Engineer: The target is a DUF6894 domain-containing protein from Bradyrhizobium: MALYYFDTRDNDYFVPDDIGVEIATFDQVKLAASQAMADFAKDVLPGSVVRILSIEVRDSSGPVLRVVLRFEIEHQLAH

The starting nanobody is: EVQLLESGGGEVQPGGSLRLSCAASGFTIGGLHLSWYRQAPGKQREWVSTIQFADYTIYAESVKGRFTISRDNAKNTLYLQMSSLRAEDTAVYYCARAEMTRSEEARGAVYVWGQGTLVTVKP

Co-folded model of the target and the binder:
Amino acid sequence: MALYYFDTRDNDYFVPDDIGVEIATFDQVKLAASQAMADFAKDVLPGSVVRILSIEVRDSSGPVLRVVLRFEIEHQLAH
Amino acid sequence: EVQLLESGGGEVQPGGSLRLSCAASGFTIGGLHLSWYRQAPGKQREWVSTIQFADYTIYAESVKGRFTISRDNAKNTLYLQMSSLRAEDTAVYYCARAEMTRSEEARGAVYVWGQGTLVTVKP
Repeated sequence: MALYYFDTRDNDYFVPDDIGVEIATFDQVKLAASQAMADFAKDVLPGSVVRILSIEVRDSSGPVLRVVLRFEIEHQLAH
Repeated sequence: EVQLLESGGGEVQPGGSLRLSCAASGFTIGGLHLSWYRQAPGKQREWVSTIQFADYTIYAESVKGRFTISRDNAKNTLYLQMSSLRAEDTAVYYCARAEMTRSEEARGAVYVWGQGTLVTVKP
């Protein structure tokens, strides 16, 4: 078990995780970060046109994983 | 505007149970971590429990096995089910949400707090 912190970034805005979660394996860390991104995107992307989200995971030694989602609605206007 | 409103506090006998609620407005609670804190008279505010993305739950050691944090995204509400209550659980309970701040100004988590709800466990 190790303690991991899941920071979130939304464009220029940031929320550090000052609590953390104990997780047994790095494969479980990757799954948790992916699920965190899915939840985050579901909450913030509706109504967005361009957005860059990240889940930035760190342990006591520093950053270990970064999950990034780049979102864009591209208008395809026929003239 | 983000607002948090706690309710469900009251007086209870030792060994009793209470369910606290935190109604959220001005944001959706499904994608952000949410916490309960408590402050007993004359003591520092202490962390109690957090629910994170993917419903990961974390508890302070003093409440593990007695308290359960949960959320209902349809009602935009955070819950704390408290059981096996003890005198030392007497405190004002606050819900809190970490607020997004500009990255260049971030030094640690900044929280939005509710007004709190009093829980009194009678001797």

Every structure and binding outcome here is computed, not measured.

Numbering sequentially along each chain, is the binder pair M100P and R102E likely to make it stickier?

Analyst: No, likely unchanged, so the start remains the incumbent. In CDR3, proline keeps methionine's contacts with target Y13 and V15 but loses T8, D10 and F40, and binder S103 loses its hydrogen bonds. New bonds from E102 to target Y13, and from binder R71 and N73 to target D43, may compensate.

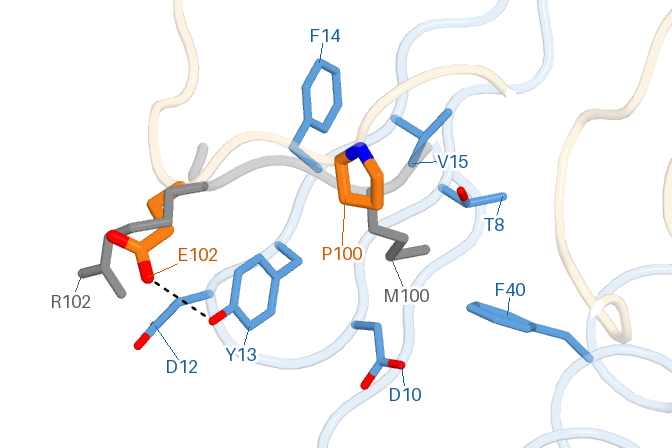
M100P and R102E near target Y13, V15 and F40, with old side chains gray, new ones orange and target residues blue. Only one of the repeated predictions is pictured each time, with dashes for its possible hydrogen bonds; a bond that most other predictions lack is treated as absent in the text.

Engineer: Does Y56R with S103G improve binding?

Analyst: No, a large predicted regression. Y56 in CDR2 rests against target A32, while S103 hydrogen-bonds to target R9 and D12. The variant has no reliable pose. Glycine removes a hydroxyl and may loosen CDR3, but either mutation could be responsible.

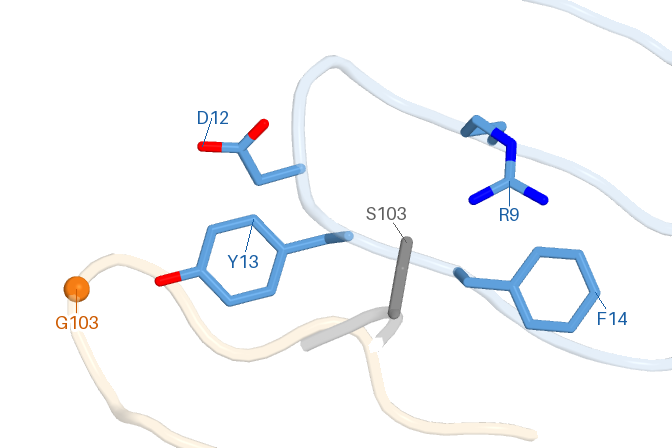
S103G, laid onto the incumbent's pose, near target R9 and D12.

Engineer: I'm tempted to drop R102E on its own. Would I miss a better binder?

Analyst: No, drop it; predicted binding declines. R102 lies against target Y13, and the glutamate variant cannot be placed confidently. An acid may be unwelcome near target D12, although it is tolerated alongside M100P.

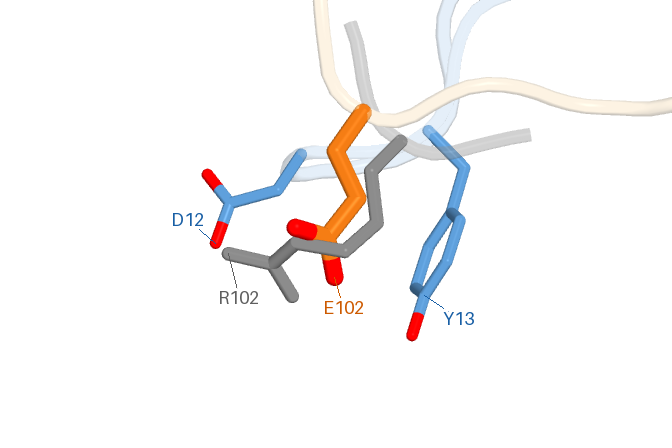
R102E beside target D12 and Y13.

Engineer: Are M100W and S103G likely to make it stickier?

Analyst: No, likely far less sticky, with no dependable pose. Tryptophan may be too bulky for methionine's place among target T8, Y13, V15 and F40. However, S103G also features in the earlier large loss, so bulk need not be the cause.

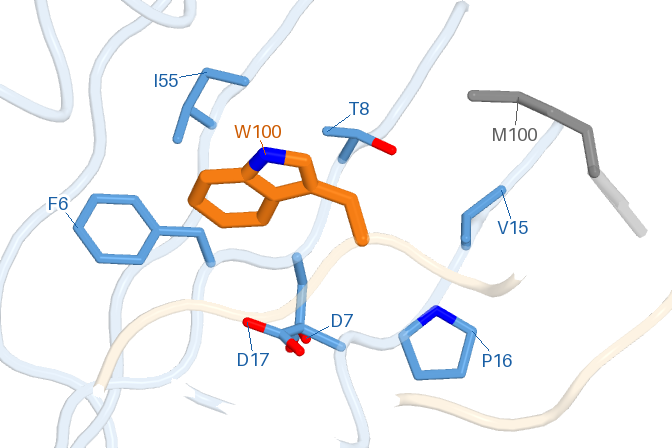
M100W, laid onto the incumbent's pose, near target F6, T8 and V15.

Engineer: Is G30H an improvement?

Analyst: No, a large regression in modelled binding. This CDR1 glycine only grazes target D43, and the variant's placement is uncertain, so contacts explain little. The loop may need glycine's small size or backbone freedom.

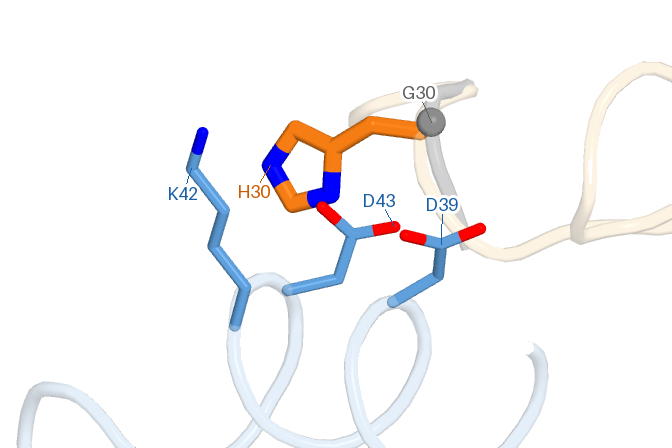
G30H, laid onto the incumbent's pose, near target D39, K42 and D43.

Engineer: Would skipping I29L with Q52Y mean missing a better binder?

Analyst: Yes, keep it; it is predicted to bind better and becomes the incumbent. In CDR2, tyrosine retains glutamine's hydrogen bond to target D17, lies against that residue and bonds to the backbone of target G20. Binder L32 gains contact with target V15, while binder G31 loses its bond to target D43. Position 29 only brushes D43 either way, so tyrosine seems the likelier contributor, though this step cannot separate them.

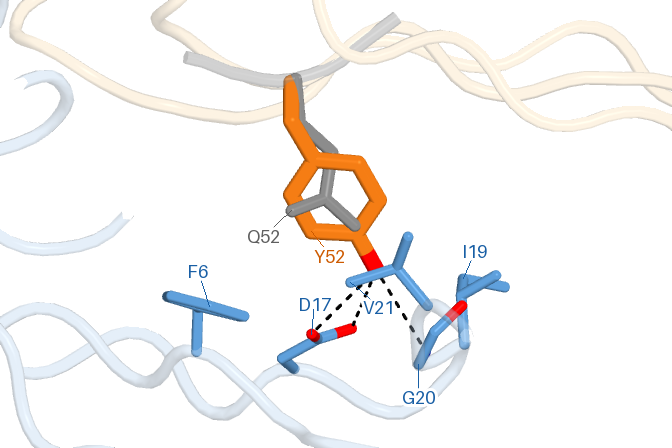
Q52Y among target D17, G20 and V21.

Engineer: Is G31A likely to add stickiness?

Analyst: No, likely unchanged, so glycine stays. It skims target T8, F40 and D43, and alanine finds no lasting contact, suggesting little is at stake.

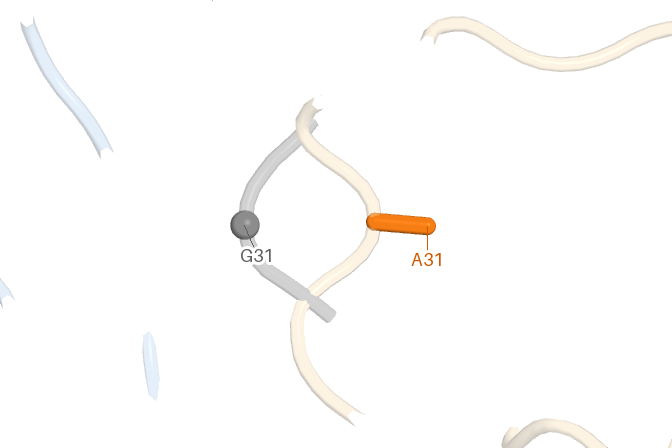
G31A, with the old binder laid onto the new pose and no target residue close enough to draw.

Engineer: Do L32F and M100P represent an improvement?

Analyst: No; computed binding is neither better nor worse, and the incumbent stands. Position 32 loses target V15, while proline keeps target Y13 and V15 but gives up D10. Those retained hydrophobic contacts may be what matters most at 100.

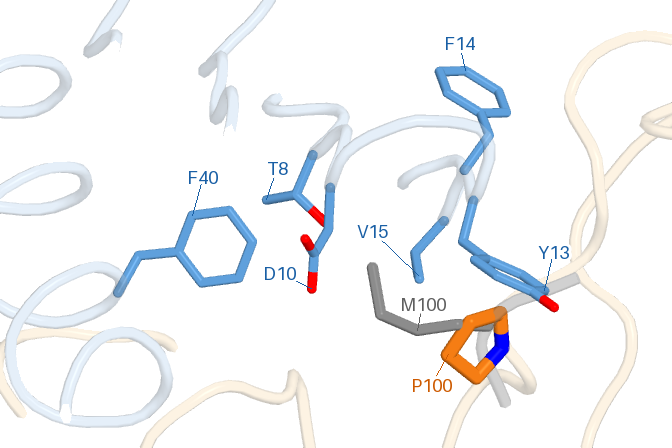
M100P near target D10, Y13 and V15.

Engineer: Would I miss anything by dropping H33P?

Analyst: Yes, keep it; predicted binding improves, making it the incumbent. Histidine in CDR1 leans on target D17, whereas proline has no stable contact. Binder T28 gains a hydrogen bond to target D43, and binder Y111 loses its packing against target D18. Proline may help indirectly by shaping the loop.

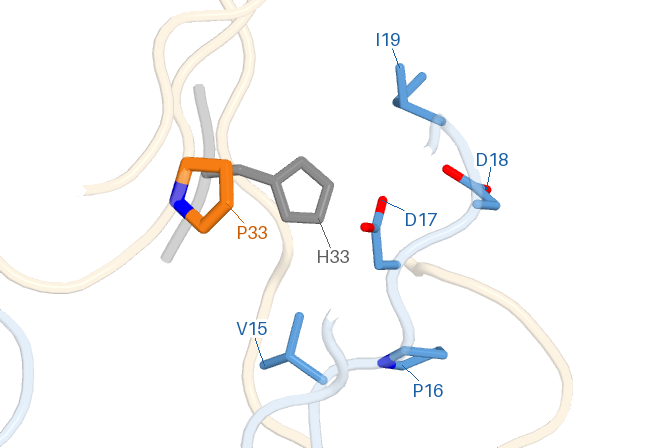
H33P near target V15, D17 and D18.

Engineer: Should M100R with S103D make it stickier?

Analyst: No, likely less sticky, despite salt bridges from R100 to target D10 and from D103 to target R9. Arginine puts a charge into methionine's partly hydrophobic site, close to the likewise positive target R51, and position 103 loses one bond to target D12. These costs may outweigh the bridges.

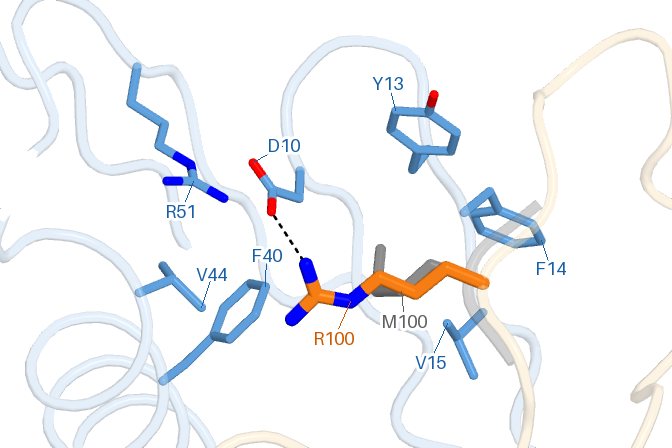
M100R among target D10, Y13, V15 and R51.

Engineer: Does G31I with T101Y improve binding?

Analyst: No, a predicted regression. Isoleucine reaches target F40, and tyrosine keeps the backbone bond to target F14 while adding contact with F14 and P16. But binder T28, L32 and F53 lose contacts with target D43, T8 and D39, respectively. The added bulk may displace CDR1 and CDR2.

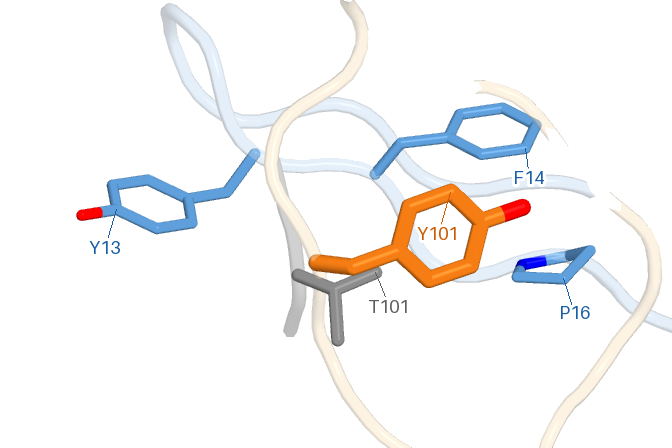
T101Y beside target Y13, F14 and P16.

Engineer: If I drop the combination of L29I, P33F, Y52Q and A109G, do I miss a better binder?

Analyst: No, drop it; expected binding falls sharply, and no trustworthy pose emerges. Binder L29, P33 and A109 make little direct contact, but Y52 engages target D17, G20 and V21. Losing that ring and the proline's constraint could both hurt.

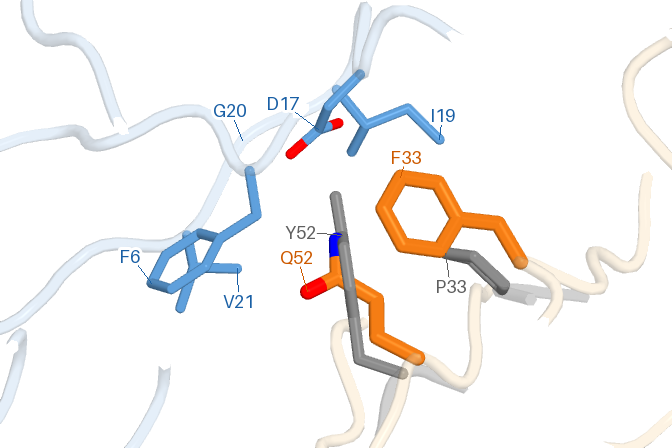
Y52Q and P33F with target D17, G20 and V21.

Engineer: Are Y52T and A54R likely to make it stickier?

Analyst: No, likely less sticky. Threonine holds none of tyrosine's contacts, presumably because it is too short. R54 still touches target Q35 but loses alanine's backbone bond to target D39. Either loss could matter.

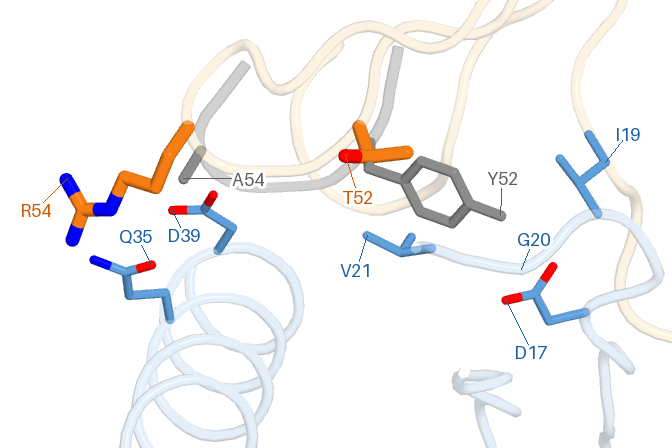
Y52T and A54R near target D17, G20, Q35 and D39.

Engineer: Is F53W with S103N an improvement?

Analyst: Yes, a predicted improvement, and both join the incumbent. Tryptophan keeps phenylalanine's contacts with target F6, A36 and D39, losing A32 and Q35. Asparagine preserves the backbone pairing with target D12, trades serine's other bond there for packing, and hydrogen-bonds to target R9. A broad ring and a neutral amide plausibly suit these sites, but neither is isolated.

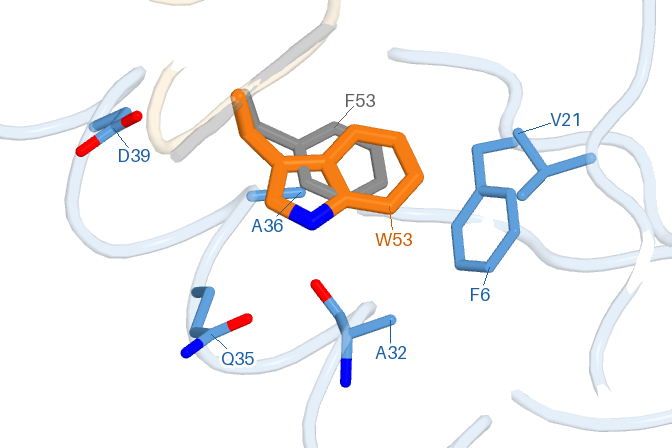
F53W among target F6, A36 and D39.

Engineer: Would leaving out the variant with L29I, Y52G, A109S and Y111N cost me a better binder?

Analyst: No, leave it out; modelled binding declines steeply, with no reliable placement. Glycine strips away the ring that meets target D17 and V21, and the CDR3 mutations may disturb the hold of binder A109 on target D18. The blame cannot be apportioned.

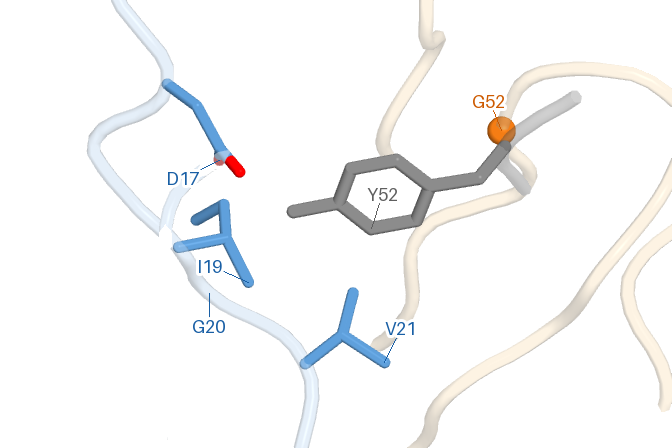
Y52G, laid onto the incumbent's pose, near target D17, G20 and V21.

Engineer: Are G31A, L32F, Y56L and I58N together likely to make it stickier?

Analyst: Yes, likely stickier, and all are kept. A31 settles against target D43, and F32 exchanges target T8 and V15 for F40. L56 reaches target I23 as well as V21, and N58 turns a glancing contact into a hydrogen bond with the backbone of target G20. Binder T28 engages target D43 more fully, though binder A54 loses its bond to target D39. G31A and L32F bring no gain in earlier steps, so the CDR2 mutations or the changed context may be responsible.

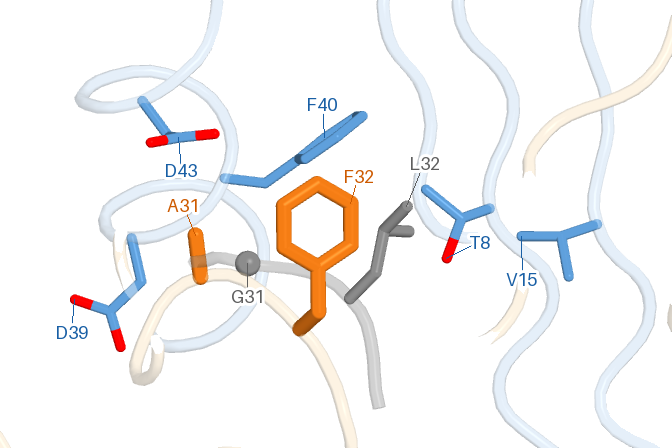
L32F and G31A near target V15, F40 and D43.

Engineer: Which design comes out best?

Analyst: This incumbent, predicted to bind far better than the start. It carries I29L, G31A, L32F, H33P, Q52Y, F53W, Y56L, I58N and S103N: EVQLLESGGGEVQPGGSLRLSCAASGFTLGAFPLSWYRQAPGKQREWVSTIYWADLTNYAESVKGRFTISRDNAKNTLYLQMSSLRAEDTAVYYCARAEMTRNEEARGAVYVWGQGTLVTVKP

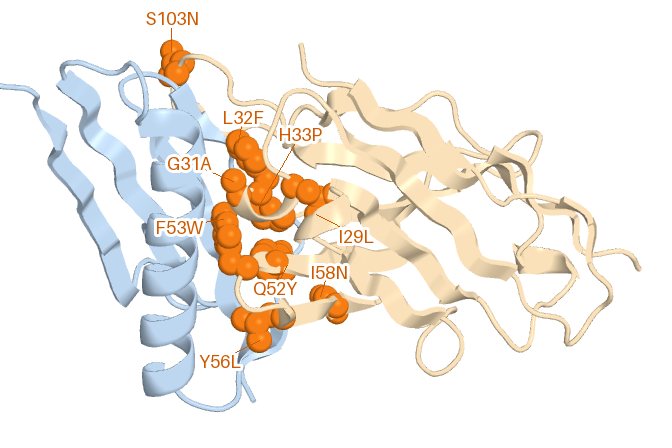
The final complex, target pale blue and binder pale orange, with side chains that differ from the start as orange spheres.

Engineer: What does this target want from a binder?

Analyst: In CDR2, the predictions favor tyrosine at 52 for target D17 and G20, and an aromatic at 53 against target F6 and A36. A hydrophobic residue at 56 suits target V21 and I23, and an amide at 58 suits the neighboring backbone.

In CDR3, they favor methionine at 100 against target Y13 and V15, with proline tolerated, backbone pairing from 101 and 103 to target F14 and D12, and a neutral polar side chain at 103. In CDR1, they favor glycine at 30, proline at 33 and a small residue at 31, with T28 meeting target D43 and F32 meeting target F40.

They disfavor G30H and R102E as single mutations. With less certainty, because the mutations come in combinations, they also disfavor shrinking 52, glycine at 103, bulk at 31 and 101, tryptophan at 100, and new charges at 54, 56, 100 or 103, even where a salt bridge forms.